# Nanobody mutations against a STAS domain-containing protein

The target is a STAS domain-containing protein from Micromonosporaceae, and the binder is a nanobody. Every structure and every binding effect below is computed, not measured.

Target sequence: MTATLAVGATLTRADIPALCADLALLLRDHPARVVVIDVAVARPDVVTAEAVARLRLTARRHGSRLVVTGAGPDLVGLLNLLGLGPGDP

Starting nanobody, the first running best: QVQLVESGGGLVQPGGSLRLSCAASRSLGFAKYTGWYRQAPGKERESVASHRLFEDPKYADSVKGRFTISRDNAKNTVYLQMNSLKPEDTAVYYCTTGRFSEPEPSWGQGTQVTVSS

The two are predicted to dock like this:
Amino acid sequence: MTATLAVGATLTRADIPALCADLALLLRDHPARVVVIDVAVARPDVVTAEAVARLRLTARRHGSRLVVTGAGPDLVGLLNLLGLGPGDP
Amino acid sequence: QVQLVESGGGLVQPGGSLRLSCAASRSLGFAKYTGWYRQAPGKERESVASHRLFEDPKYADSVKGRFTISRDNAKNTVYLQMNSLKPEDTAVYYCTTGRFSEPEPSWGQGTQVTVSS
Repeated sequence: MTATLAVGATLTRADIPALCADLALLLRDHPARVVVIDVAVARPDVVTAEAVARLRLTARRHGSRLVVTGAGPDLVGLLNLLGLGPGDP
Repeated sequence: QVQLVESGGGLVQPGGSLRLSCAASRSLGFAKYTGWYRQAPGKERESVASHRLFEDPKYADSVKGRFTISRDNAKNTVYLQMNSLKPEDTAVYYCTTGRFSEPEPSWGQGTQVTVSS
């Protein structure tokens, strides 16, 4: 079963370590091969991009592939500029 | 821990509606659960609504069909929509959240709801 988790509009850089810890513990309790991160309501900025990057690493360390949904053109462009494309397997 | 502040309480006539809000001072992250409790004078605190990740919301029998818990990630806020209010719904309402990465739940200080003719 695919887990879908939302990233909100109020995320700050200081929140990212705790968000990654949430994902790690969630995957320990609910193992999944794919985690879907919905960023539709997130701001299209570097903080969101950093969160996606660090969540992707966290998912990989726990045997999961992170897929991003809901990214608008500005966020997609930012992720691509940083080498973090939303569909990266 | 996140700070939670409830609002939206007040005095309302029987049959009326209120929407309680629970604003969080920080991202709720991938919340393990969110919930609302209430406590009337001289009574024990009781669960009113709860929503665990990957599960359907659960409600106390006394409020089923009248109350709805929800969350707005854009505003980092949890809601309790209360319809068809009755005098027995009179209580202080408390919001609570839990995160996977935190061992203890966060609680607000409460908001008073009074339903009277």

## Trial 1: serine 27 to leucine, arginine 99 to glycine

Should I expect this pair, in CDR1 and CDR3 of the binder, to leave binding to the target intact, or change it?

Result: Change it, for the worse, with a large predicted loss. The running best stays.

Binder Ser27 sits against target Asp15, and binder Arg99 forms a salt bridge with target Asp22. The model finds no reliable pose for the variant. Glycine cannot replace arginine's charge, which probably contributes, though the two mutations are not separated.

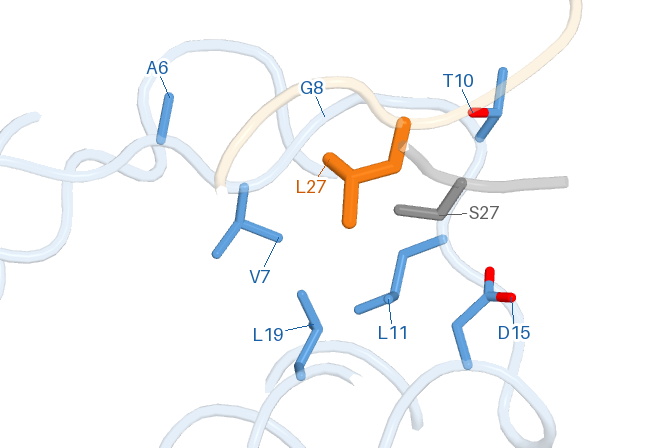
Serine 27 to leucine, with the old side chain gray, the new one orange and target residues blue, including Asp15 and Leu19. In every panel, a dashed line is a polar contact in that particular model; the discussion ignores those that don't recur across predictions.

## Trial 2: serine 27 to tyrosine, glycine 29 to glutamate, proline 103 to arginine

In which direction does this trio, two mutations in CDR1 and one in CDR3, push binding?

Result: Upward, in the prediction. All three are carried forward.

Tyr27 now lies against target Val7, Gly8 and Val41, and its backbone hydrogen-bonds to Thr10. Glu29, where glycine made only slight contact, reaches Val7 and Leu19, and its side chain hydrogen-bonds to the backbone of Gly8. Position 103 has no lasting target contact before or after. The larger, more polar CDR1 side chains plausibly help, but the trio shares the credit.

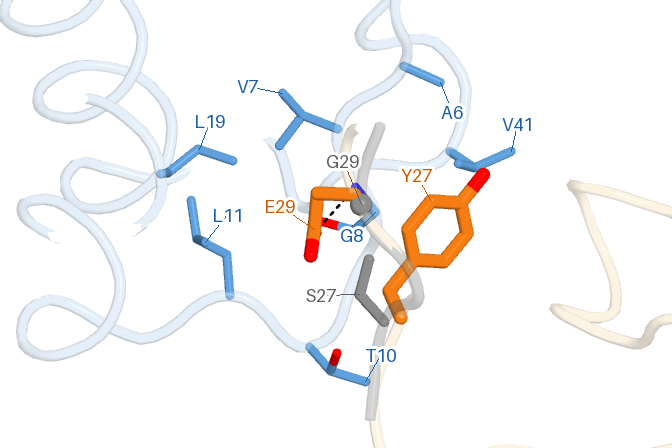
Serine 27 to tyrosine and glycine 29 to glutamate, with the old binder laid onto the new pose, near target Val7, Gly8 and Thr10.

## Trial 3: phenylalanine 30 to glutamate, serine 101 to isoleucine

How would you characterise the effect of this pair, in CDR1 and CDR3, on binding to the target?

Result: Unfavourable: predicted binding suffers badly. The running best stays.

Binder Phe30 is buried among target Leu5, Val7, Leu19, Ile37 and Leu55. Binder Ser101 hydrogen-bonds to target Asp22 through both backbone and side chain. The variant has no dependable pose. A charged glutamate is likely a poor match for that greasy pocket, and isoleucine has no hydroxyl; the trial cannot say which matters more.

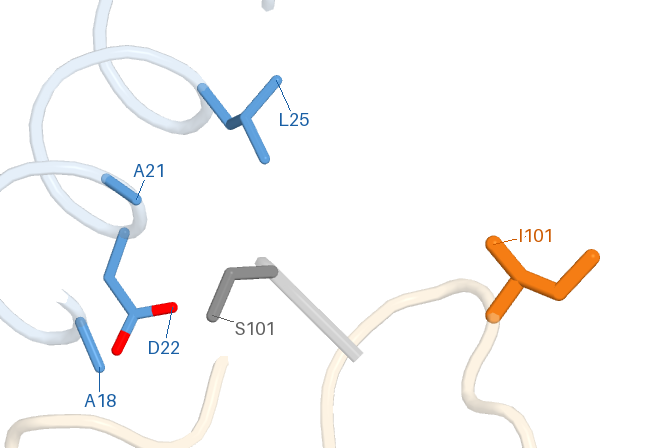
Serine 101 to isoleucine, laid onto the earlier design's pose, near target Ala21 and Asp22.

## Trial 4: threonine 34 to methionine

Should I expect this CDR1 mutation to leave binding to the target intact, or change it?

Result: Change it, for the better, by prediction. Met34 is carried forward.

Neither Thr34 nor Met34 has a lasting contact with the target. Elsewhere, the side chain of Tyr27 gains hydrogen bonds to the backbone of target Ala18 and Leu19, and framework Asn76 now meets Thr10. Any benefit is therefore indirect, and the contacts do not show how it arises.

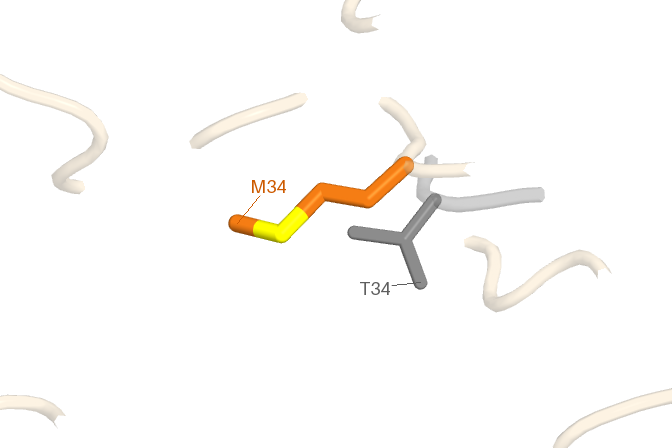
Threonine 34 to methionine, with no target residue close enough to be drawn.

## Trial 5: tyrosine 27 to serine, glutamate 29 to glycine, methionine 34 to threonine

In which direction does this CDR1 trio, which restores three starting residues, push binding?

Result: Downward, and far, in the prediction. The running best stays.

Tyr27 touches target Leu11, Asp15, Ala18 and Leu19 and hydrogen-bonds to Asp22; Ser27 keeps only Leu11. Gly29 loses glutamate's hydrogen bond to Gly8. Phe30 regains a backbone hydrogen bond to Asp22, without rescuing the design. Small side chains probably leave too little contact here, though the three reversals are not separated.

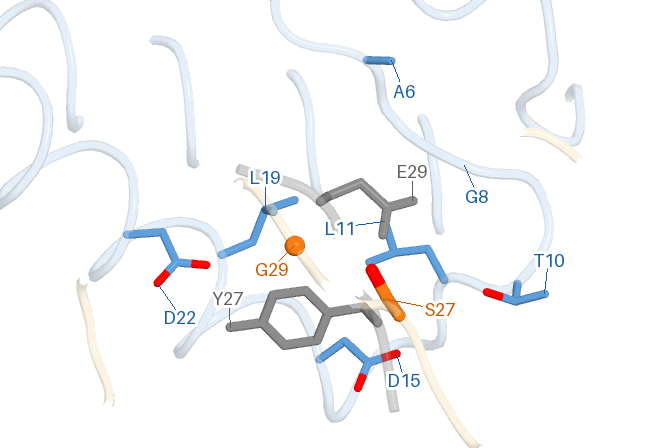
Tyrosine 27 to serine and glutamate 29 to glycine, near target Gly8, Leu11, Asp15 and Asp22.

## Trial 6: glutamate 29 to phenylalanine

How would you characterise the effect of this single CDR1 mutation on binding to the target?

Result: Unfavourable: predicted binding suffers badly. The running best stays.

Glu29 rests on target Val7 and hydrogen-bonds to the backbone of Gly8. With phenylalanine, the model settles on no trustworthy pose. Phenylalanine cannot make that side-chain hydrogen bond, a likely part of the loss.

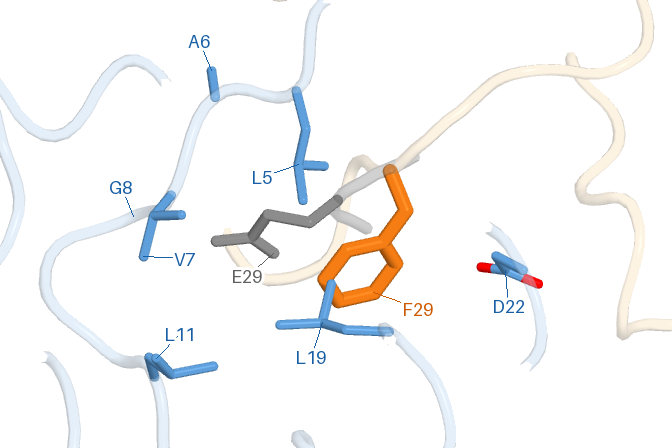
Glutamate 29 to phenylalanine, near target Val7 and Gly8.

## Trial 7: tyrosine 27 to histidine, leucine 53 to lysine, serine 101 to threonine

Should I expect this trio, one mutation in each CDR, to leave binding to the target intact, or change it?

Result: Change it, for the worse, with a large predicted loss. The running best stays.

Tyr27 and Ser101 both hydrogen-bond to target Asp22, while Leu53 lies against Leu5 and Leu26. No firm pose emerges for the variant. Lysine's charge is a doubtful fit beside two leucines, but the three effects cannot be told apart.

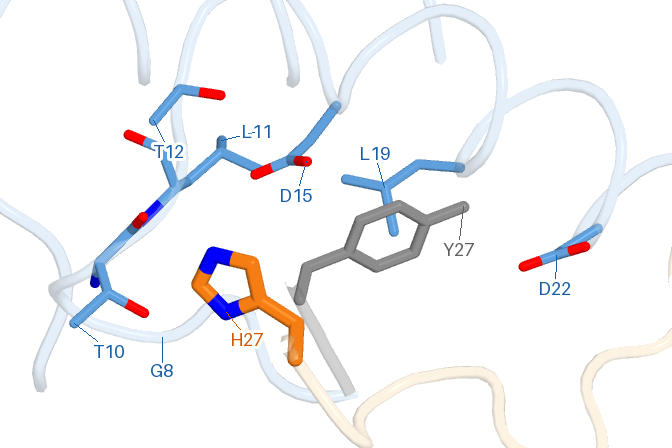
Tyrosine 27 to histidine, near target Leu11, Asp15, Leu19 and Asp22.

## Trial 8: leucine 53 to isoleucine, phenylalanine 54 to tyrosine, arginine 99 to proline

In which direction does this trio, two mutations in CDR2 and one in CDR3, push binding?

Result: Downward, and far, in the prediction. The running best stays.

Phe54 nestles among target Ala3, Leu5, Leu26 and His30, next to Leu53, and Arg99 holds its salt bridge to Asp22. The variant's pose is unreliable. Proline removes the positive charge opposite Asp22, one plausible cause among three mutations.

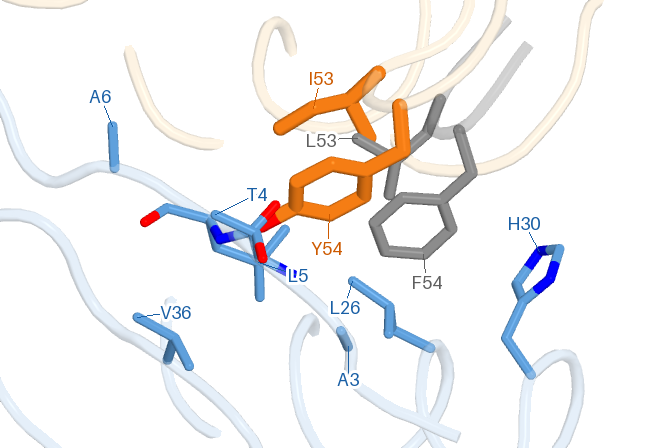
Phenylalanine 54 to tyrosine and leucine 53 to isoleucine, laid onto the earlier design's pose, near target Leu5, Leu26 and His30.

## Trial 9: glutamate 29 to tyrosine, arginine 99 to tyrosine, phenylalanine 100 to valine

How would you characterise the effect of this trio, one mutation in CDR1 and two in CDR3, on binding to the target?

Result: Unfavourable: predicted binding suffers badly. The running best stays.

The mutations replace Glu29 at target Val7 and Gly8, Arg99 at Asp22, and Phe100, which covers Leu25, Leu26, Asp29 and His30. The model offers no pose worth trusting. Valine is smaller than phenylalanine and probably covers less surface, but blame cannot be assigned.

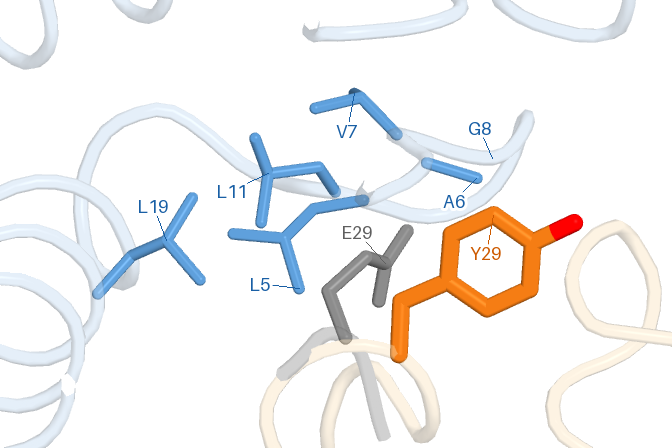
Glutamate 29 to tyrosine, laid onto the earlier design's pose, near target Val7 and Gly8.

## Trial 10: leucine 53 to isoleucine, arginine 99 to lysine

Should I expect this pair, in CDR2 and CDR3, to leave binding to the target intact, or change it?

Result: Change it, for the better, by prediction. Both mutations are carried forward.

The contacts alone would not suggest this. Ile53 touches target Leu5, Leu26 and His30 more lightly than Leu53 touched its two leucines, and Lys99 only grazes Asp22 where arginine formed a salt bridge. Both replacements do keep the original character, greasy at 53 and positive at 99, so the pair is at least conservative.

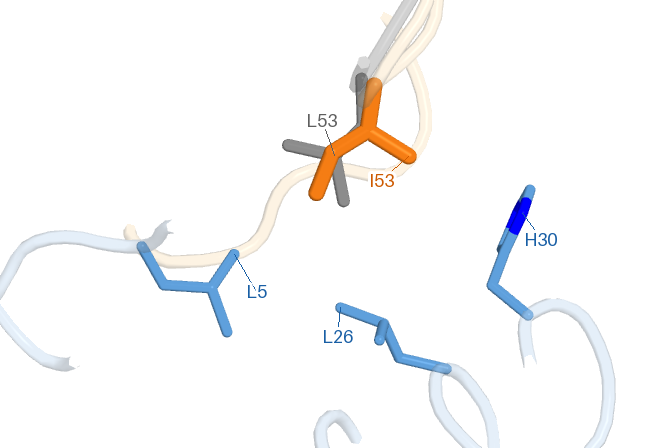
Leucine 53 to isoleucine, near target Leu5, Leu26 and His30.

## Trial 11: glutamate 29 to tyrosine

In which direction does this single CDR1 mutation push binding?

Result: Downward, and far, in the prediction. The running best stays.

Glu29 again starts from its contact with target Val7 and its hydrogen bond to the backbone of Gly8. Tyrosine leaves the model without a solid pose. Like phenylalanine in trial 6, it is bulky, aromatic and uncharged, which seems a poor substitute for glutamate.

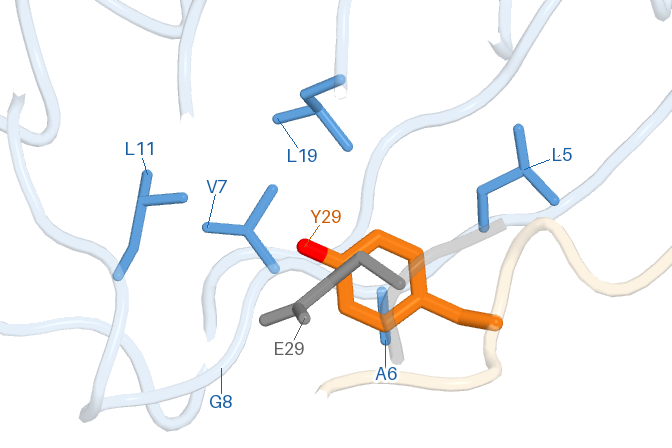
Glutamate 29 to tyrosine, near target Val7, Gly8 and Leu11.

## Trial 12: isoleucine 53 to phenylalanine

How would you characterise the effect of this single CDR2 mutation on binding to the target?

Result: Unfavourable: predicted binding suffers badly. The running best stays.

Phe53 makes fuller contact with target Leu5 and Leu26 than Ile53 does. Its neighbours pay, though: Phe54 loses Leu5 and Phe100 loses Asp29. The larger ring probably crowds the aromatic residues already there.

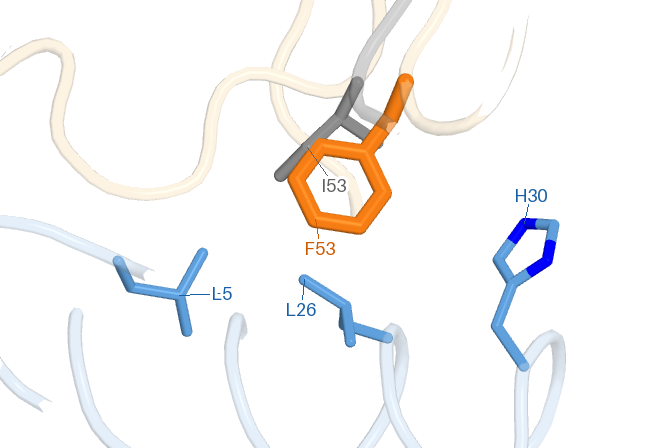
Isoleucine 53 to phenylalanine, near target Leu5, Leu26 and His30.

## Trial 13: isoleucine 53 to proline, serine 101 to proline

Should I expect this pair, in CDR2 and CDR3, to leave binding to the target intact, or change it?

Result: Change it, for the worse, with a large predicted loss. The running best stays.

Pro53 gains contact with target Leu5 and Leu26, but Pro101 loses both of serine's hydrogen bonds to Asp22. The whole pose shifts, and binder Arg26 gives up its salt bridge to Asp15. Proline has no hydroxyl to replace serine's, a likely contributor, though the pair is not separated.

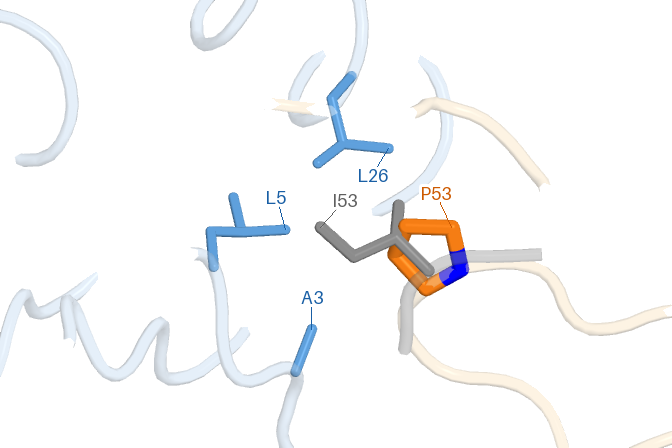
Isoleucine 53 to proline, with the old binder laid onto the new pose, near target Ala3, Leu5 and Leu26.

## Trial 14: tyrosine 27 to methionine, serine 101 to valine

In which direction does this pair, in CDR1 and CDR3, push binding?

Result: Downward, and far, in the prediction. The running best stays.

Tyr27 and Ser101 both hydrogen-bond to target Asp22, and Tyr27 also bonds to the backbone of Ala18 and Leu19. The variant yields no clear pose. Methionine and valine both lack a hydroxyl, so lost polar contacts are a reasonable suspect, with the share of each unknown.

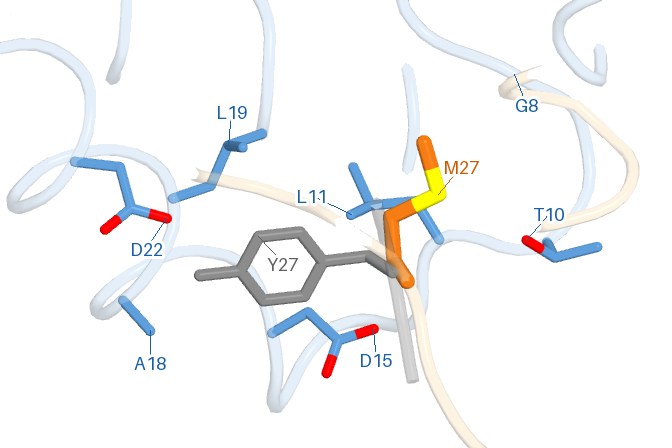
Tyrosine 27 to methionine, laid onto the earlier design's pose, near target Asp15, Ala18, Leu19 and Asp22.

## Trial 15: tyrosine 27 to phenylalanine

How would you characterise the effect of this single CDR1 mutation on binding to the target?

Result: Unfavourable: predicted binding suffers, plainly but less than in the heavy losses. The running best stays.

Phe27 keeps tyrosine's contacts with target Leu11, Asp15, Ala18 and Leu19, but loses the side-chain hydrogen bonds to Ala18, Leu19 and Asp22. Lys99 gains a salt bridge to Asp22, which does not make up the difference. The missing hydroxyl is the likely reason.

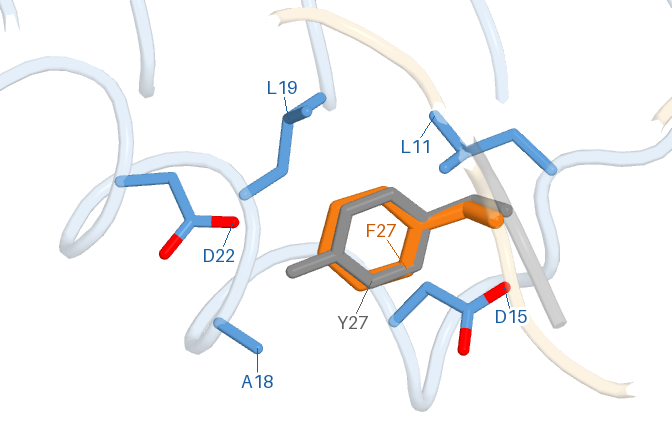
Tyrosine 27 to phenylalanine, near target Leu11, Asp15, Ala18, Leu19 and Asp22.

## Trial 16: phenylalanine 54 to tryptophan

Should I expect this single CDR2 mutation to leave binding to the target intact, or change it?

Result: Change it, for the worse, with a large predicted loss. The running best stays.

Trp54 keeps target Ala3, Leu5, Leu26 and His30 and adds a side-chain hydrogen bond to the backbone of Thr4. It loses Met1, and Phe100 loses Asp29. These changes hardly account for so large a drop; tryptophan's extra size may be awkward here.

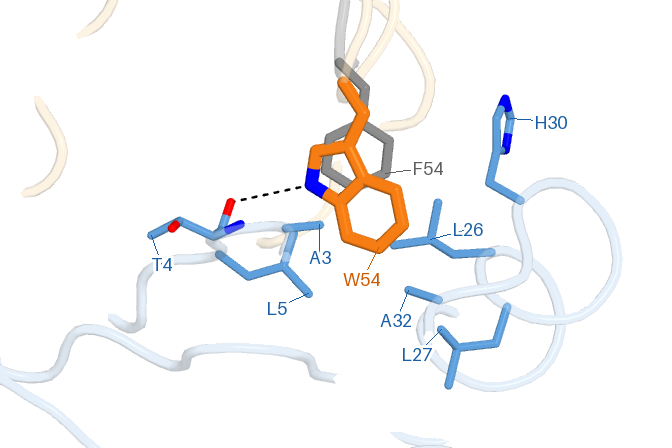
Phenylalanine 54 to tryptophan, near target Ala3, Thr4, Leu5, Leu26 and His30.

## Trial 17: phenylalanine 54 to tyrosine, phenylalanine 100 to leucine

In which direction does this pair, in CDR2 and CDR3, push binding?

Result: Downward, and far, in the prediction. The running best stays.

Both phenylalanines contact target Leu26 and His30; Phe54 also reaches Met1, Ala3 and Leu5, and Phe100 reaches Leu25 and Asp29. No stable pose is predicted for the variant. Leucine lacks phenylalanine's aromatic ring, which may matter, but the two mutations remain entangled.

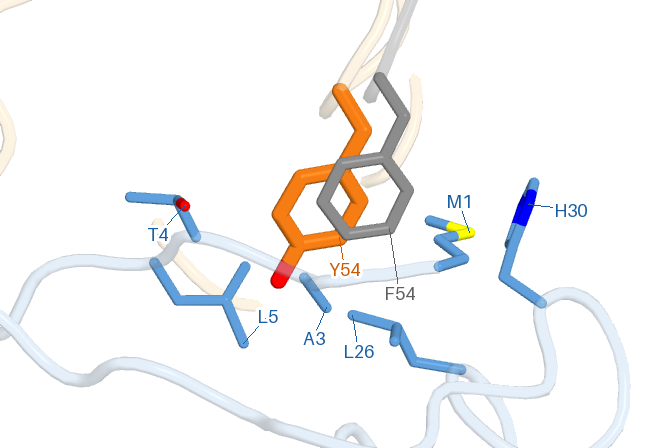
Phenylalanine 54 to tyrosine, laid onto the earlier design's pose, near target Met1, Leu5, Leu26 and His30.

## Trial 18: arginine 26 to histidine, phenylalanine 30 to glutamate

How would you characterise the effect of this CDR1 pair on binding to the target?

Result: Unfavourable: predicted binding suffers badly. The running best stays.

Arg26 forms a salt bridge with target Asp15, and Phe30 fills a pocket of Leu5, Leu19, Leu23, Ile37 and Leu55. The model cannot place the variant with any certainty. As in trial 3, a charged glutamate probably suits that pocket badly; histidine's share is unknown.

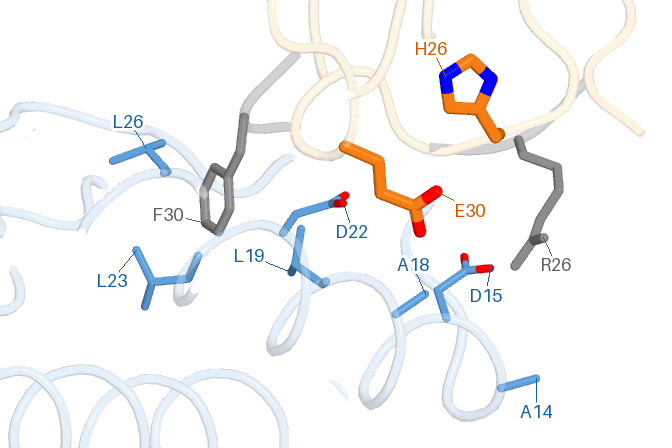
Phenylalanine 30 to glutamate and arginine 26 to histidine, laid onto the earlier design's pose, near target Asp15, Leu19 and Leu23.

## Trial 19: glutamate 29 to phenylalanine, phenylalanine 100 to isoleucine

Should I expect this pair, in CDR1 and CDR3, to leave binding to the target intact, or change it?

Result: Change it, for the worse, with a large predicted loss. The running best stays.

Glu29 gives up its place at target Val7 and Gly8, and Phe100 its place at Leu25, Leu26, Asp29 and His30. Again no convincing pose appears. Phenylalanine 29 already failed alone in trial 6, before the trial 10 mutations, so it probably contributes; isoleucine's part stays open.

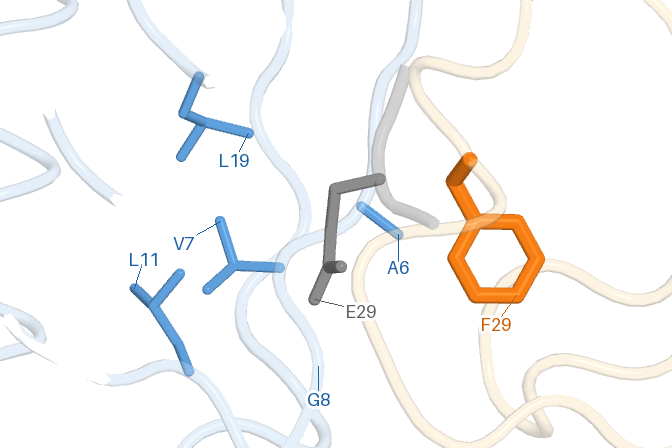
Glutamate 29 to phenylalanine, near target Val7, Gly8 and Leu11.

## The overall best

The best design is the one from trial 10, with predicted binding far better than the start. It carries Tyr27, Glu29, Met34, Ile53, Lys99 and Arg103.

Final nanobody sequence: QVQLVESGGGLVQPGGSLRLSCAASRYLEFAKYMGWYRQAPGKERESVASHRIFEDPKYADSVKGRFTISRDNAKNTVYLQMNSLKPEDTAVYYCTTGKFSEREPSWGQGTQVTVSS

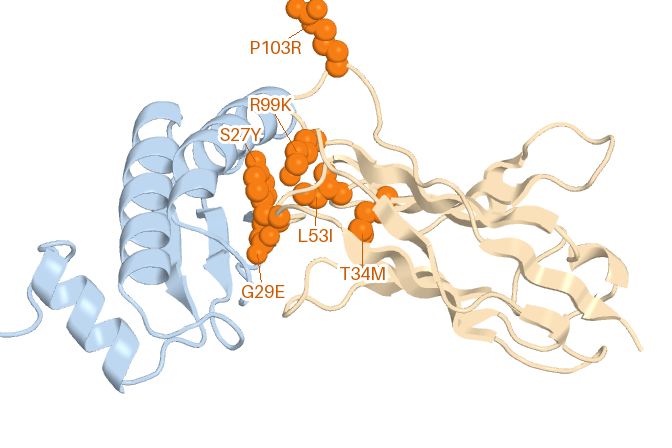
The whole final complex, target pale blue and binder pale orange, with the side chains that differ from the start as orange spheres.

## What this target wants from a binder

The predictions favor a greasy core with polar contacts around it. Phe30, Phe54 and Phe100 supply the core, against target residues such as Leu5, Leu19, Leu25 and Leu26. Avoid a charge at 30, and be wary of tryptophan at 54, which fails alone. Tyrosine at 54 and smaller greasy residues at 100 appear only in losing combinations, so the case against them is weaker.

At 27, they favor tyrosine: an aromatic ring for contact and a hydroxyl for hydrogen bonds, with phenylalanine a plain step down. At 29, they favor glutamate over phenylalanine or tyrosine, each of which fails alone. Ser101 appears valuable for its paired hydrogen bonds to Asp22; every replacement loses, but always in company. Arg26, facing Asp15, looks worth keeping on similarly shared evidence.

At 53, a modest greasy residue such as isoleucine is favored over phenylalanine. At 99, lysine is accepted alongside that isoleucine, while glycine, proline and tyrosine appear only in losing groups. Met34 helps without touching the target, a reminder that contacts do not explain everything.